# Fitting a minibinder to an RsmD family RNA methyltransferase

How can a small protein hold a surface where hydrocarbon side chains lie among charged groups and exposed backbone? Covering nonpolar atoms usually helps, but taking polar atoms out of water carries a cost unless they find new partners. That is the problem this site poses to a 63-residue minibinder.

The target is an RsmD family RNA methyltransferase from Lentisphaerota, possibly a single domain of it. All structures and binding outcomes here come from computation, and none is an experimental measurement.

Target sequence: MHIISGIARRIRLTVPKGMAVRPTSVRARKALFDSLGNFSNAEIADLFAGSGALGLEAASRGAARVLLVEQSSAHCRAINENIARITKAGVITDIKVVCQNVLSGSYFHLLPRPDAIFVDPPYPVSIKCFETLTSSVKFKKWAADALLIWEIPDSPGATGHFMNVPGLKTDLRKFGGTSFMIGSFDNTTTKV

Starting binder: MSKKELKKIITEIAEEILKYVQKENKKNGGKLSPADRALVYLAHRILRFVNGREDFRKRIKQI

The binder presents two helices, their connecting loop and a C-terminal tail. Each trial makes replacements in the running best, initially the starting binder, and is compared with it.

## Trial 1: L32N + F56S

The binder's connecting loop rests Leu32 on target Ile92, while tail residue Phe56 sits among target Phe39, Ala42, Asp115, Ala116 and Leu147. What happens when both become polar?

Result: The variant scores far below the running best. Asn32 only grazes target Ile92, and Ser56 only grazes Asp115. The pose shifts, and binder Arg57 loses several contacts. Lost nonpolar packing is the likely cause, though the two replacements cannot be separated.

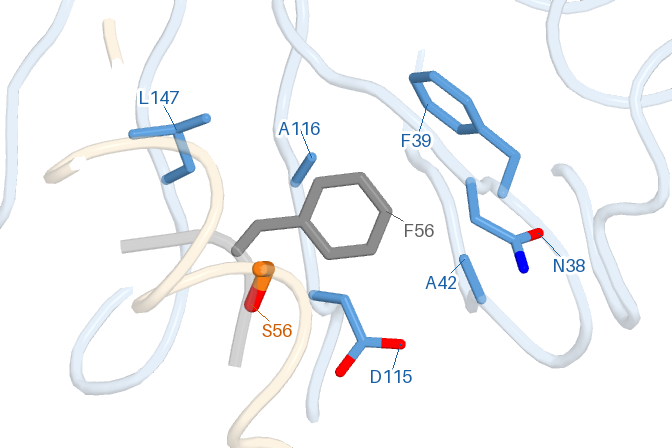
F56S is shown near target Phe39, Ala42 and Leu147, with the old side chain gray, the new one orange and target residues blue. Each close-up shows one of several predicted models, with close polar atoms joined by dashes; the text follows the consensus of the predictions, so the two can differ.

## Trial 2: N25D + R48L

In the binder's first helix, Asn25 hydrogen-bonds to the backbone of target Thr87 and Gly90 and touches Ile92. In its second, Arg48 bonds to the backbone of target Asn41 and forms salt bridges with Glu43 and Asp115. How do aspartate and leucine fare there?

Result: The pair is predicted to weaken binding greatly, and no reliable pose emerges. Aspartate cannot donate hydrogen bonds as asparagine does, and leucine cannot pair with acids. Either loss could be responsible.

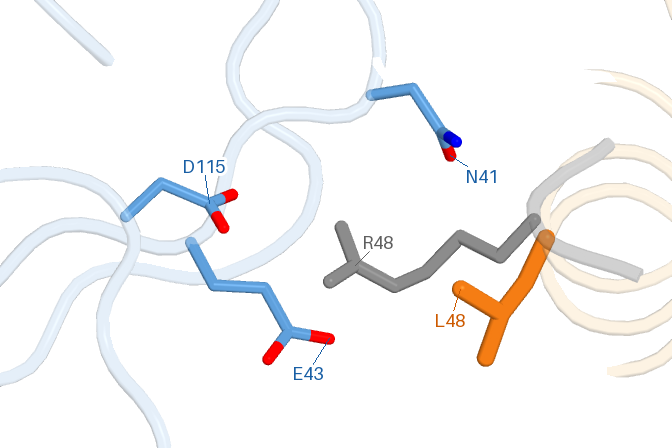
R48L is shown near target Asn41, Glu43 and Asp115, with the variant laid onto the earlier pose.

## Trial 3: N25D + R53F

Binder Asn25, the backbone partner of target Thr87 and Gly90, again becomes aspartate. Tail residue Arg53 pairs with target Asp115 and bonds to the backbone of Pro114 and Asp145, but lies near the positive Arg113. What does a neutral ring do in its place?

Result: This variant also scores far below the running best, with its placement uncertain. The shared N25D may explain both outcomes, but each trial also removes an arginine that pairs with target Asp115.

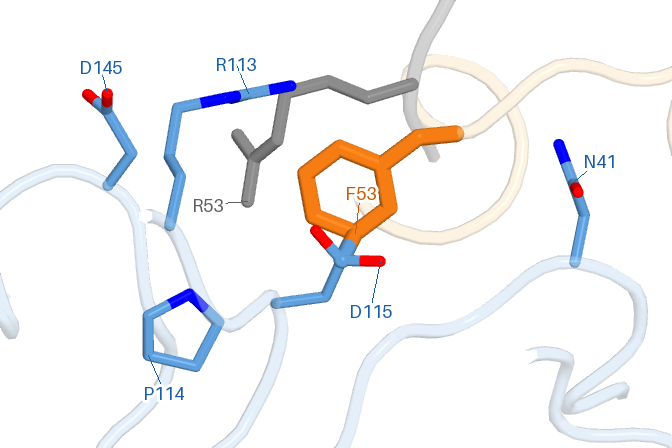
R53F is shown near target Arg113, Pro114, Asp115 and Asp145.

## Trial 4: R53H + F56L

Binder Arg53 bridges to target Asp115, and binder Phe56 covers the patch around target Phe39 and Leu147. What follows from shortening both?

Result: The change is computed to be unfavorable. His53 touches target Arg113 and Asp145 but loses the salt bridge and hydrogen bonds, while Leu56 retains only Asp115. Binder Arg57 also loses its polar links. Both new side chains probably lack the necessary reach.

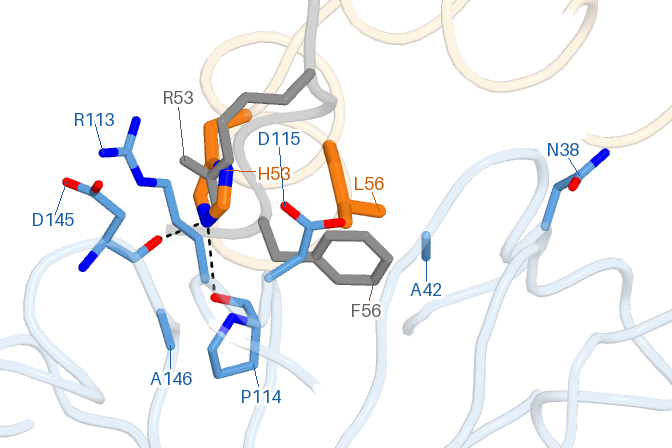
R53H + F56L is shown near target Ala42, Arg113, Asp115 and Asp145.

## Trial 5: I63L

The binder's terminal Ile63 lies against target Ser35 and Arg173. How does its isomer compare?

Result: Predicted binding is essentially unchanged, so the running best stays. Leu63 merely brushes target Asp171 and Arg173, and the backbone of binder Ile60 loses its bond to Arg173. These contacts seem to contribute little.

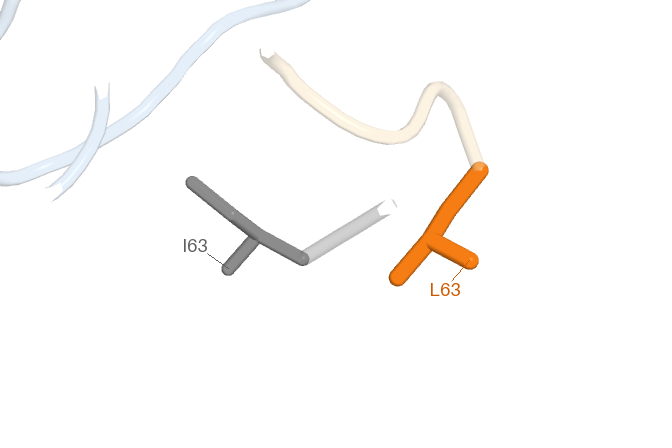
I63L is shown with the old binder laid onto the new pose and no target residue close enough to draw.

## Trial 6: I60A

Tail residue Ile60 packs against target Leu147 and Ile182, and its backbone bonds to Arg173. What is the effect of trimming it to alanine?

Result: The variant scores level with the running best and is not kept. Ala60 hardly reaches those residues, and the backbone of binder Ile63 now bonds to target Arg173. Bulk here appears optional, despite the nonpolar neighbors.

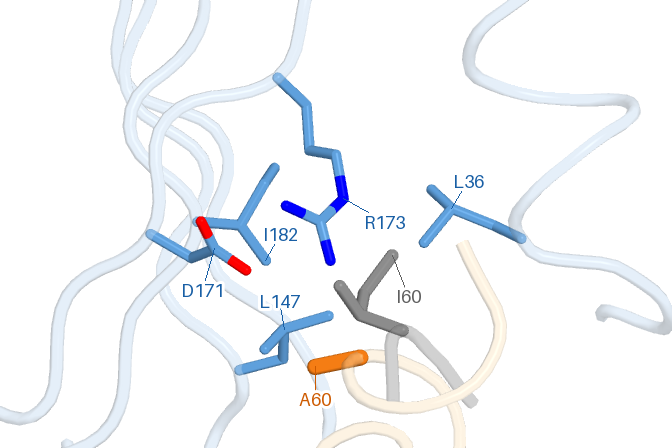
I60A is shown near target Leu147, Arg173 and Ile182.

## Trial 7: I63T

What if binder Ile63, beside target Ser35 and Arg173, becomes a smaller, polar threonine?

Result: The replacement is computed to be neutral, and the running best stays. Thr63 makes no lasting target contact, reinforcing the inference that the tail's tip is a minor anchor.

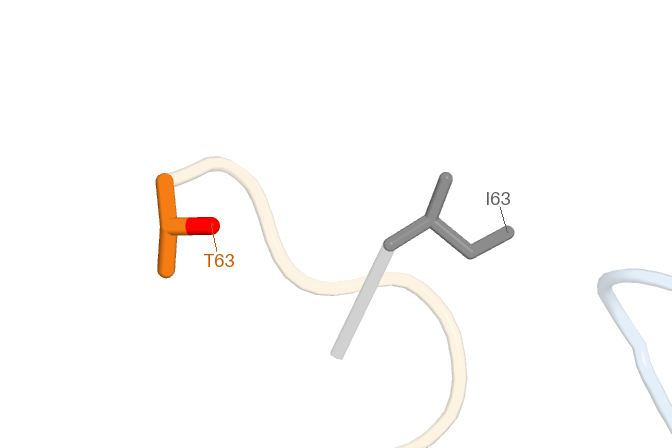
I63T is shown with the old binder laid onto the new pose and no target residue within drawing range.

## Trial 8: L32R + F56L

Binder Leu32 touches target Ile92, and binder Phe56 spans the patch from target Phe39 to Leu147. How do arginine and leucine perform in these places?

Result: Together they are predicted to destabilize the complex. Arg32 keeps the packing on target Ile92 and adds a bond to its backbone. Leu56 touches target Phe39, Asp115 and Leu147 but misses Ala42 and Ala116, and binder Arg57 loses its salt bridge. Incomplete filling at position 56 would fit trials 1 and 4 too, although no trial isolates it.

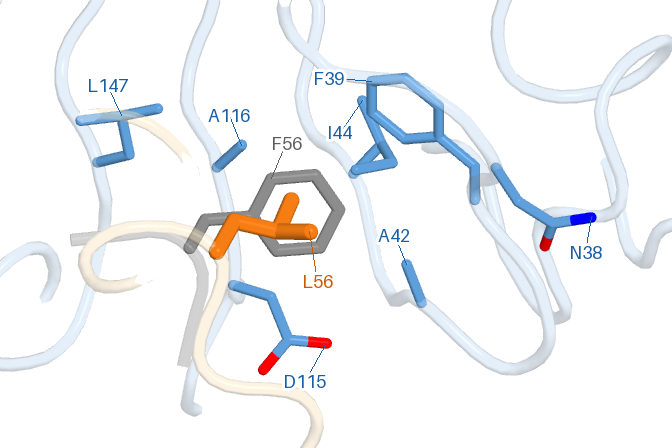
F56L is shown near target Phe39, Ala42, Ala116 and Leu147.

## Trial 9: R59K

Tail residue Arg59 hydrogen-bonds to the backbone of target Leu36 and Asn38. How does lysine, with the same charge, compare?

Result: Predicted binding holds steady, and the replacement is not kept. Lys59 bonds to and packs against target Leu36 but loses Asn38. Arginine's forked tip seems unnecessary here.

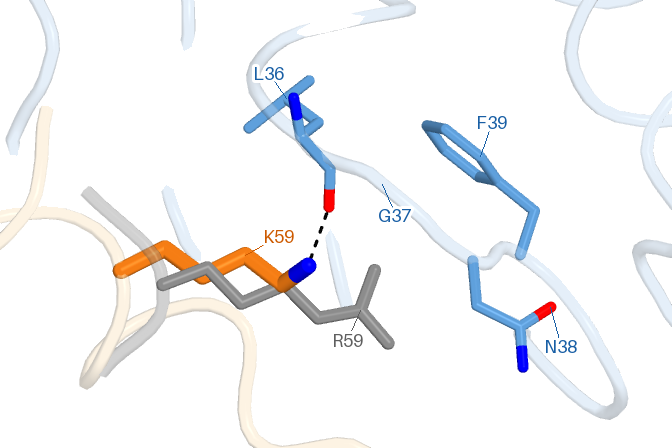
R59K is shown near target Leu36, Gly37 and Asn38.

## Trial 10: N25A + I63L

Binder Asn25 bonds to the backbone of target Thr87 and Gly90, while binder Ile63 touches target Ser35 and Arg173. What do alanine and leucine bring together?

Result: The pair is predicted to strengthen binding, and both enter the running best. Ala25 only skims target Ile92, as Leu63 does Arg173. Since I63L alone is neutral, N25A probably drives the gain. The contacts do not explain it, but alanine favors helices and needs no polar partner, unlike asparagine or aspartate.

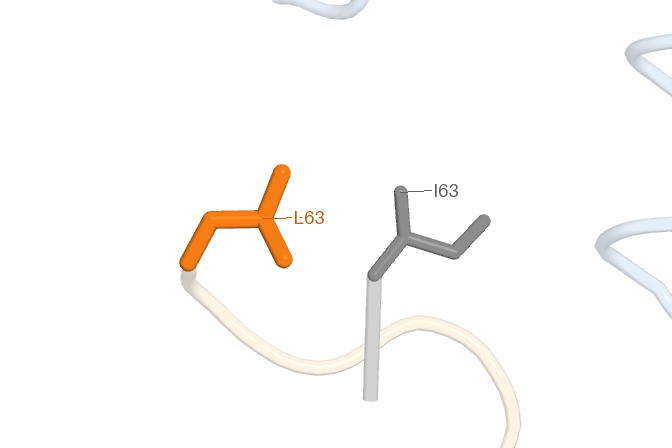
I63L is shown with the old binder laid onto the new pose and no target residue near enough to appear.

## Trial 11: L47I

Leu47, in the binder's second helix, packs against target Asn41. What does moving its branch point do?

Result: The variant scores above the running best and succeeds it. Ile47 still packs on target Asn41, so a subtly better fit is plausible, though the contacts reveal no difference.

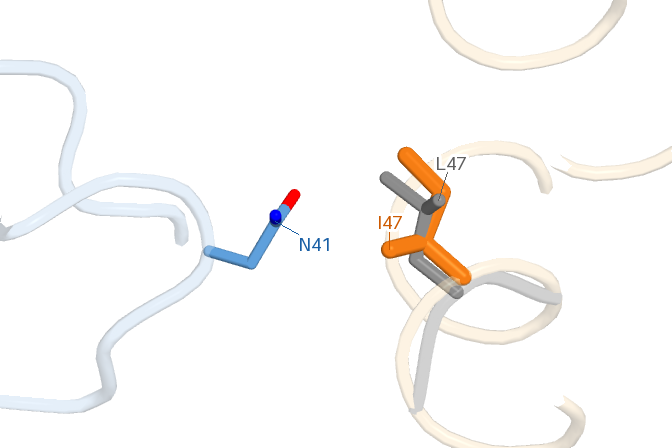
L47I is shown beside target Asn41.

## Trial 12: L18M + R57Y

Leu18, in the binder's first helix, lightly touches target Asn41 and Ile92. Tail residue Arg57 pairs with target Asp145, bonds to the Ala144 backbone and lies along Ala146, Leu147 and Ser184. How do methionine and tyrosine compare?

Result: The combination is computed to be unfavorable. Met18 remains peripheral, while Tyr57 touches target Leu147 and Lys169 and gives up arginine's other contacts. Binder His44 also switches its hydrogen bond from target Asn41 to Glu43. R57Y is the likelier cause, but it is not tested alone.

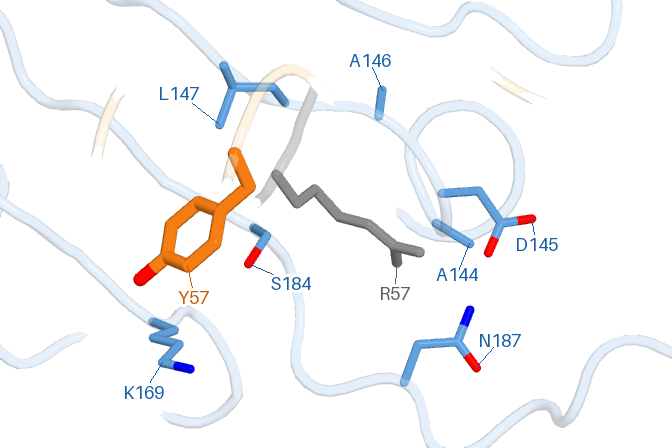
R57Y is shown near target Asp145, Leu147, Lys169 and Ser184.

## Trial 13: E54P + R59Q

In the binder's tail, Glu54 just reaches target Asp115, and Arg59 bonds to the backbone of target Leu36 and Asn38. What happens when both lose their charge?

Result: The pair is predicted to stabilize the complex and is carried forward. Pro54 packs on target Ala42, and Gln59 keeps both backbone partners. Binder Phe56 now reaches target Ile44 and binder Lys61 engages target Ser35, although binder Arg57 releases the Ala144 backbone. Proline may stiffen the tail while removing an acid near another acid, but the credit cannot be divided.

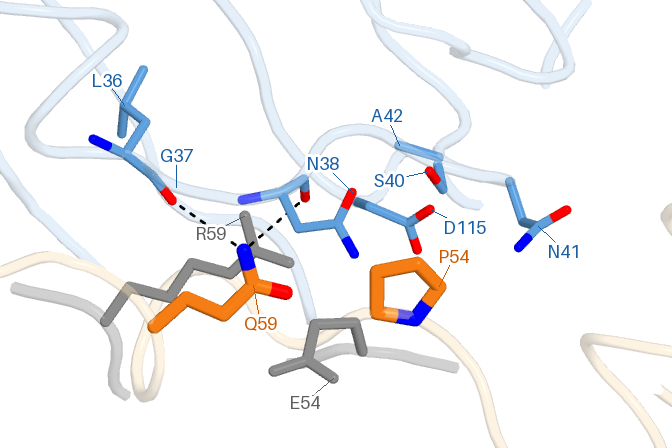
E54P + R59Q is shown near target Leu36, Asn38, Ala42 and Asp115.

## Trial 14: I60F

Binder Ile60 now rests on target Leu36, Leu147 and Ile182. What difference does a larger ring make?

Result: The variant scores about even with the running best, which stays. Phe60 trades target Leu36 for Ser35 and Arg173, while binder Lys61 loses Ser35. Gains and losses may cancel, and together with I60A this suggests a position tolerant of size.

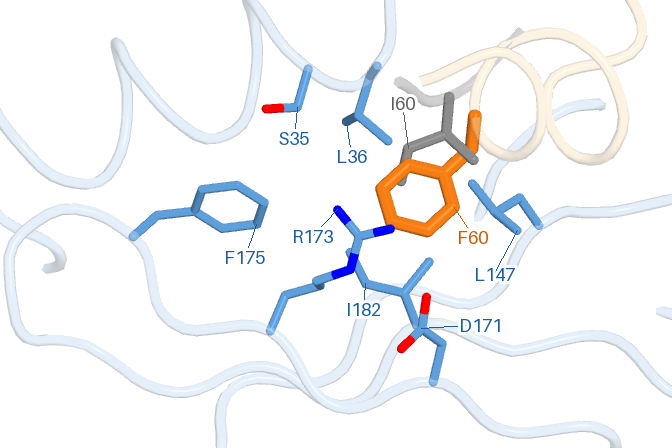
I60F is shown near target Ser35, Leu147, Arg173 and Ile182.

## Trial 15: K61E

Binder Lys61 packs on target Ser35, and their backbones share a hydrogen bond. What does reversing its charge do?

Result: Predicted binding stays much the same, and Lys61 is retained. Glu61 has no persistent contact. Binder Arg57 exchanges its salt bridge with target Asp145 for a hydrogen bond to Ser184, suggesting that this bridge is replaceable.

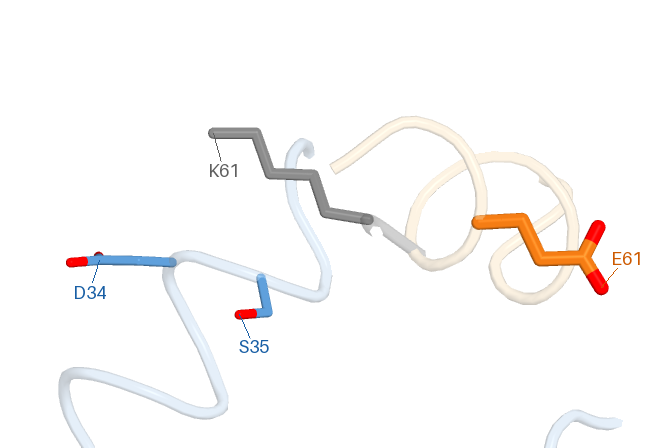
K61E is shown near target Asp34 and Ser35.

## Trial 16: L18Y + I47V

Binder Leu18 grazes target Asn41 and Ile92, and binder Ile47 packs on that same asparagine. What comes of enlarging one and shrinking the other?

Result: The pair is predicted to weaken binding and is dropped. Tyr18 bonds to target Asn41 and packs on Ile92, Val47 still touches Asn41, and binder Arg57 loses its salt bridge. The contacts offer no clear explanation, though valine may fit less snugly or tyrosine may crowd the site.

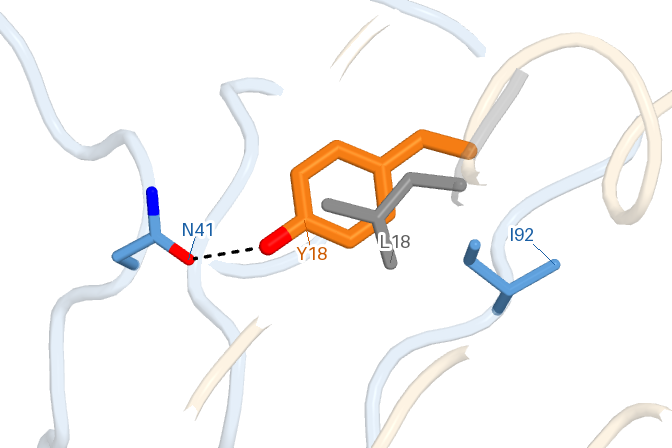
L18Y is shown near target Asn41 and Ile92.

## The resulting design

The overall best is the design from trial 13, carrying N25A + L47I + E54P + R59Q + I63L. It scores far above the starting binder, and its interface is modelled with confidence.

Final binder: MSKKELKKIITEIAEEILKYVQKEAKKNGGKLSPADRALVYLAHRIIRFVNGRPDFRKQIKQL

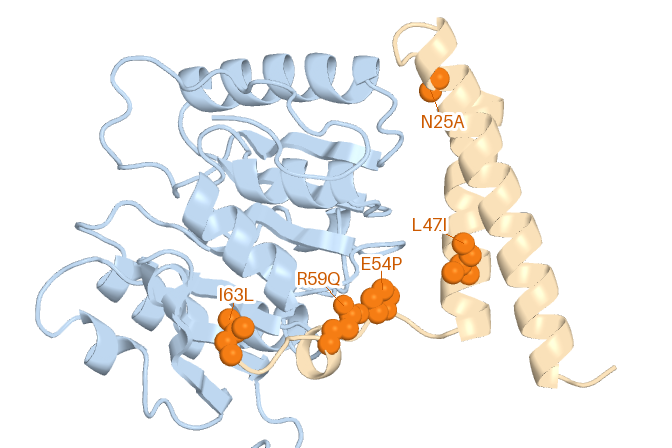
The final complex is shown with the target pale blue, the binder pale orange and side chains that differ from the start as orange spheres.

## What this target wants

The predictions favor a large aromatic side chain at binder position 56, covering the patch lined by target Leu36, Phe39, Ala42, Ile44, Ala116 and Leu147. They also favor keeping binder Arg48 and Arg53 opposite target Glu43 and Asp115, and Arg57 along target Asp145 to Leu147. All these preferences rest on paired replacements.

On the helical side, binder Val21, Gln22, Leu32 and Val40 surround target Ile92, while binder His44 and Ile47 meet target Asn41. Isoleucine at 47 is the one gain traced to a single replacement. Alanine appears to suit binder position 25, and proline at 54 is favored together with glutamine at 59. Positions 60, 61 and 63 tolerate the replacements tried.

The predictions argue against shrinking binder Phe56, replacing the arginines at 48, 53 and 57, or placing aspartate at 25. They also caution against judging by contacts alone, since a variant can gain hydrogen bonds and score lower, or lose them and score higher.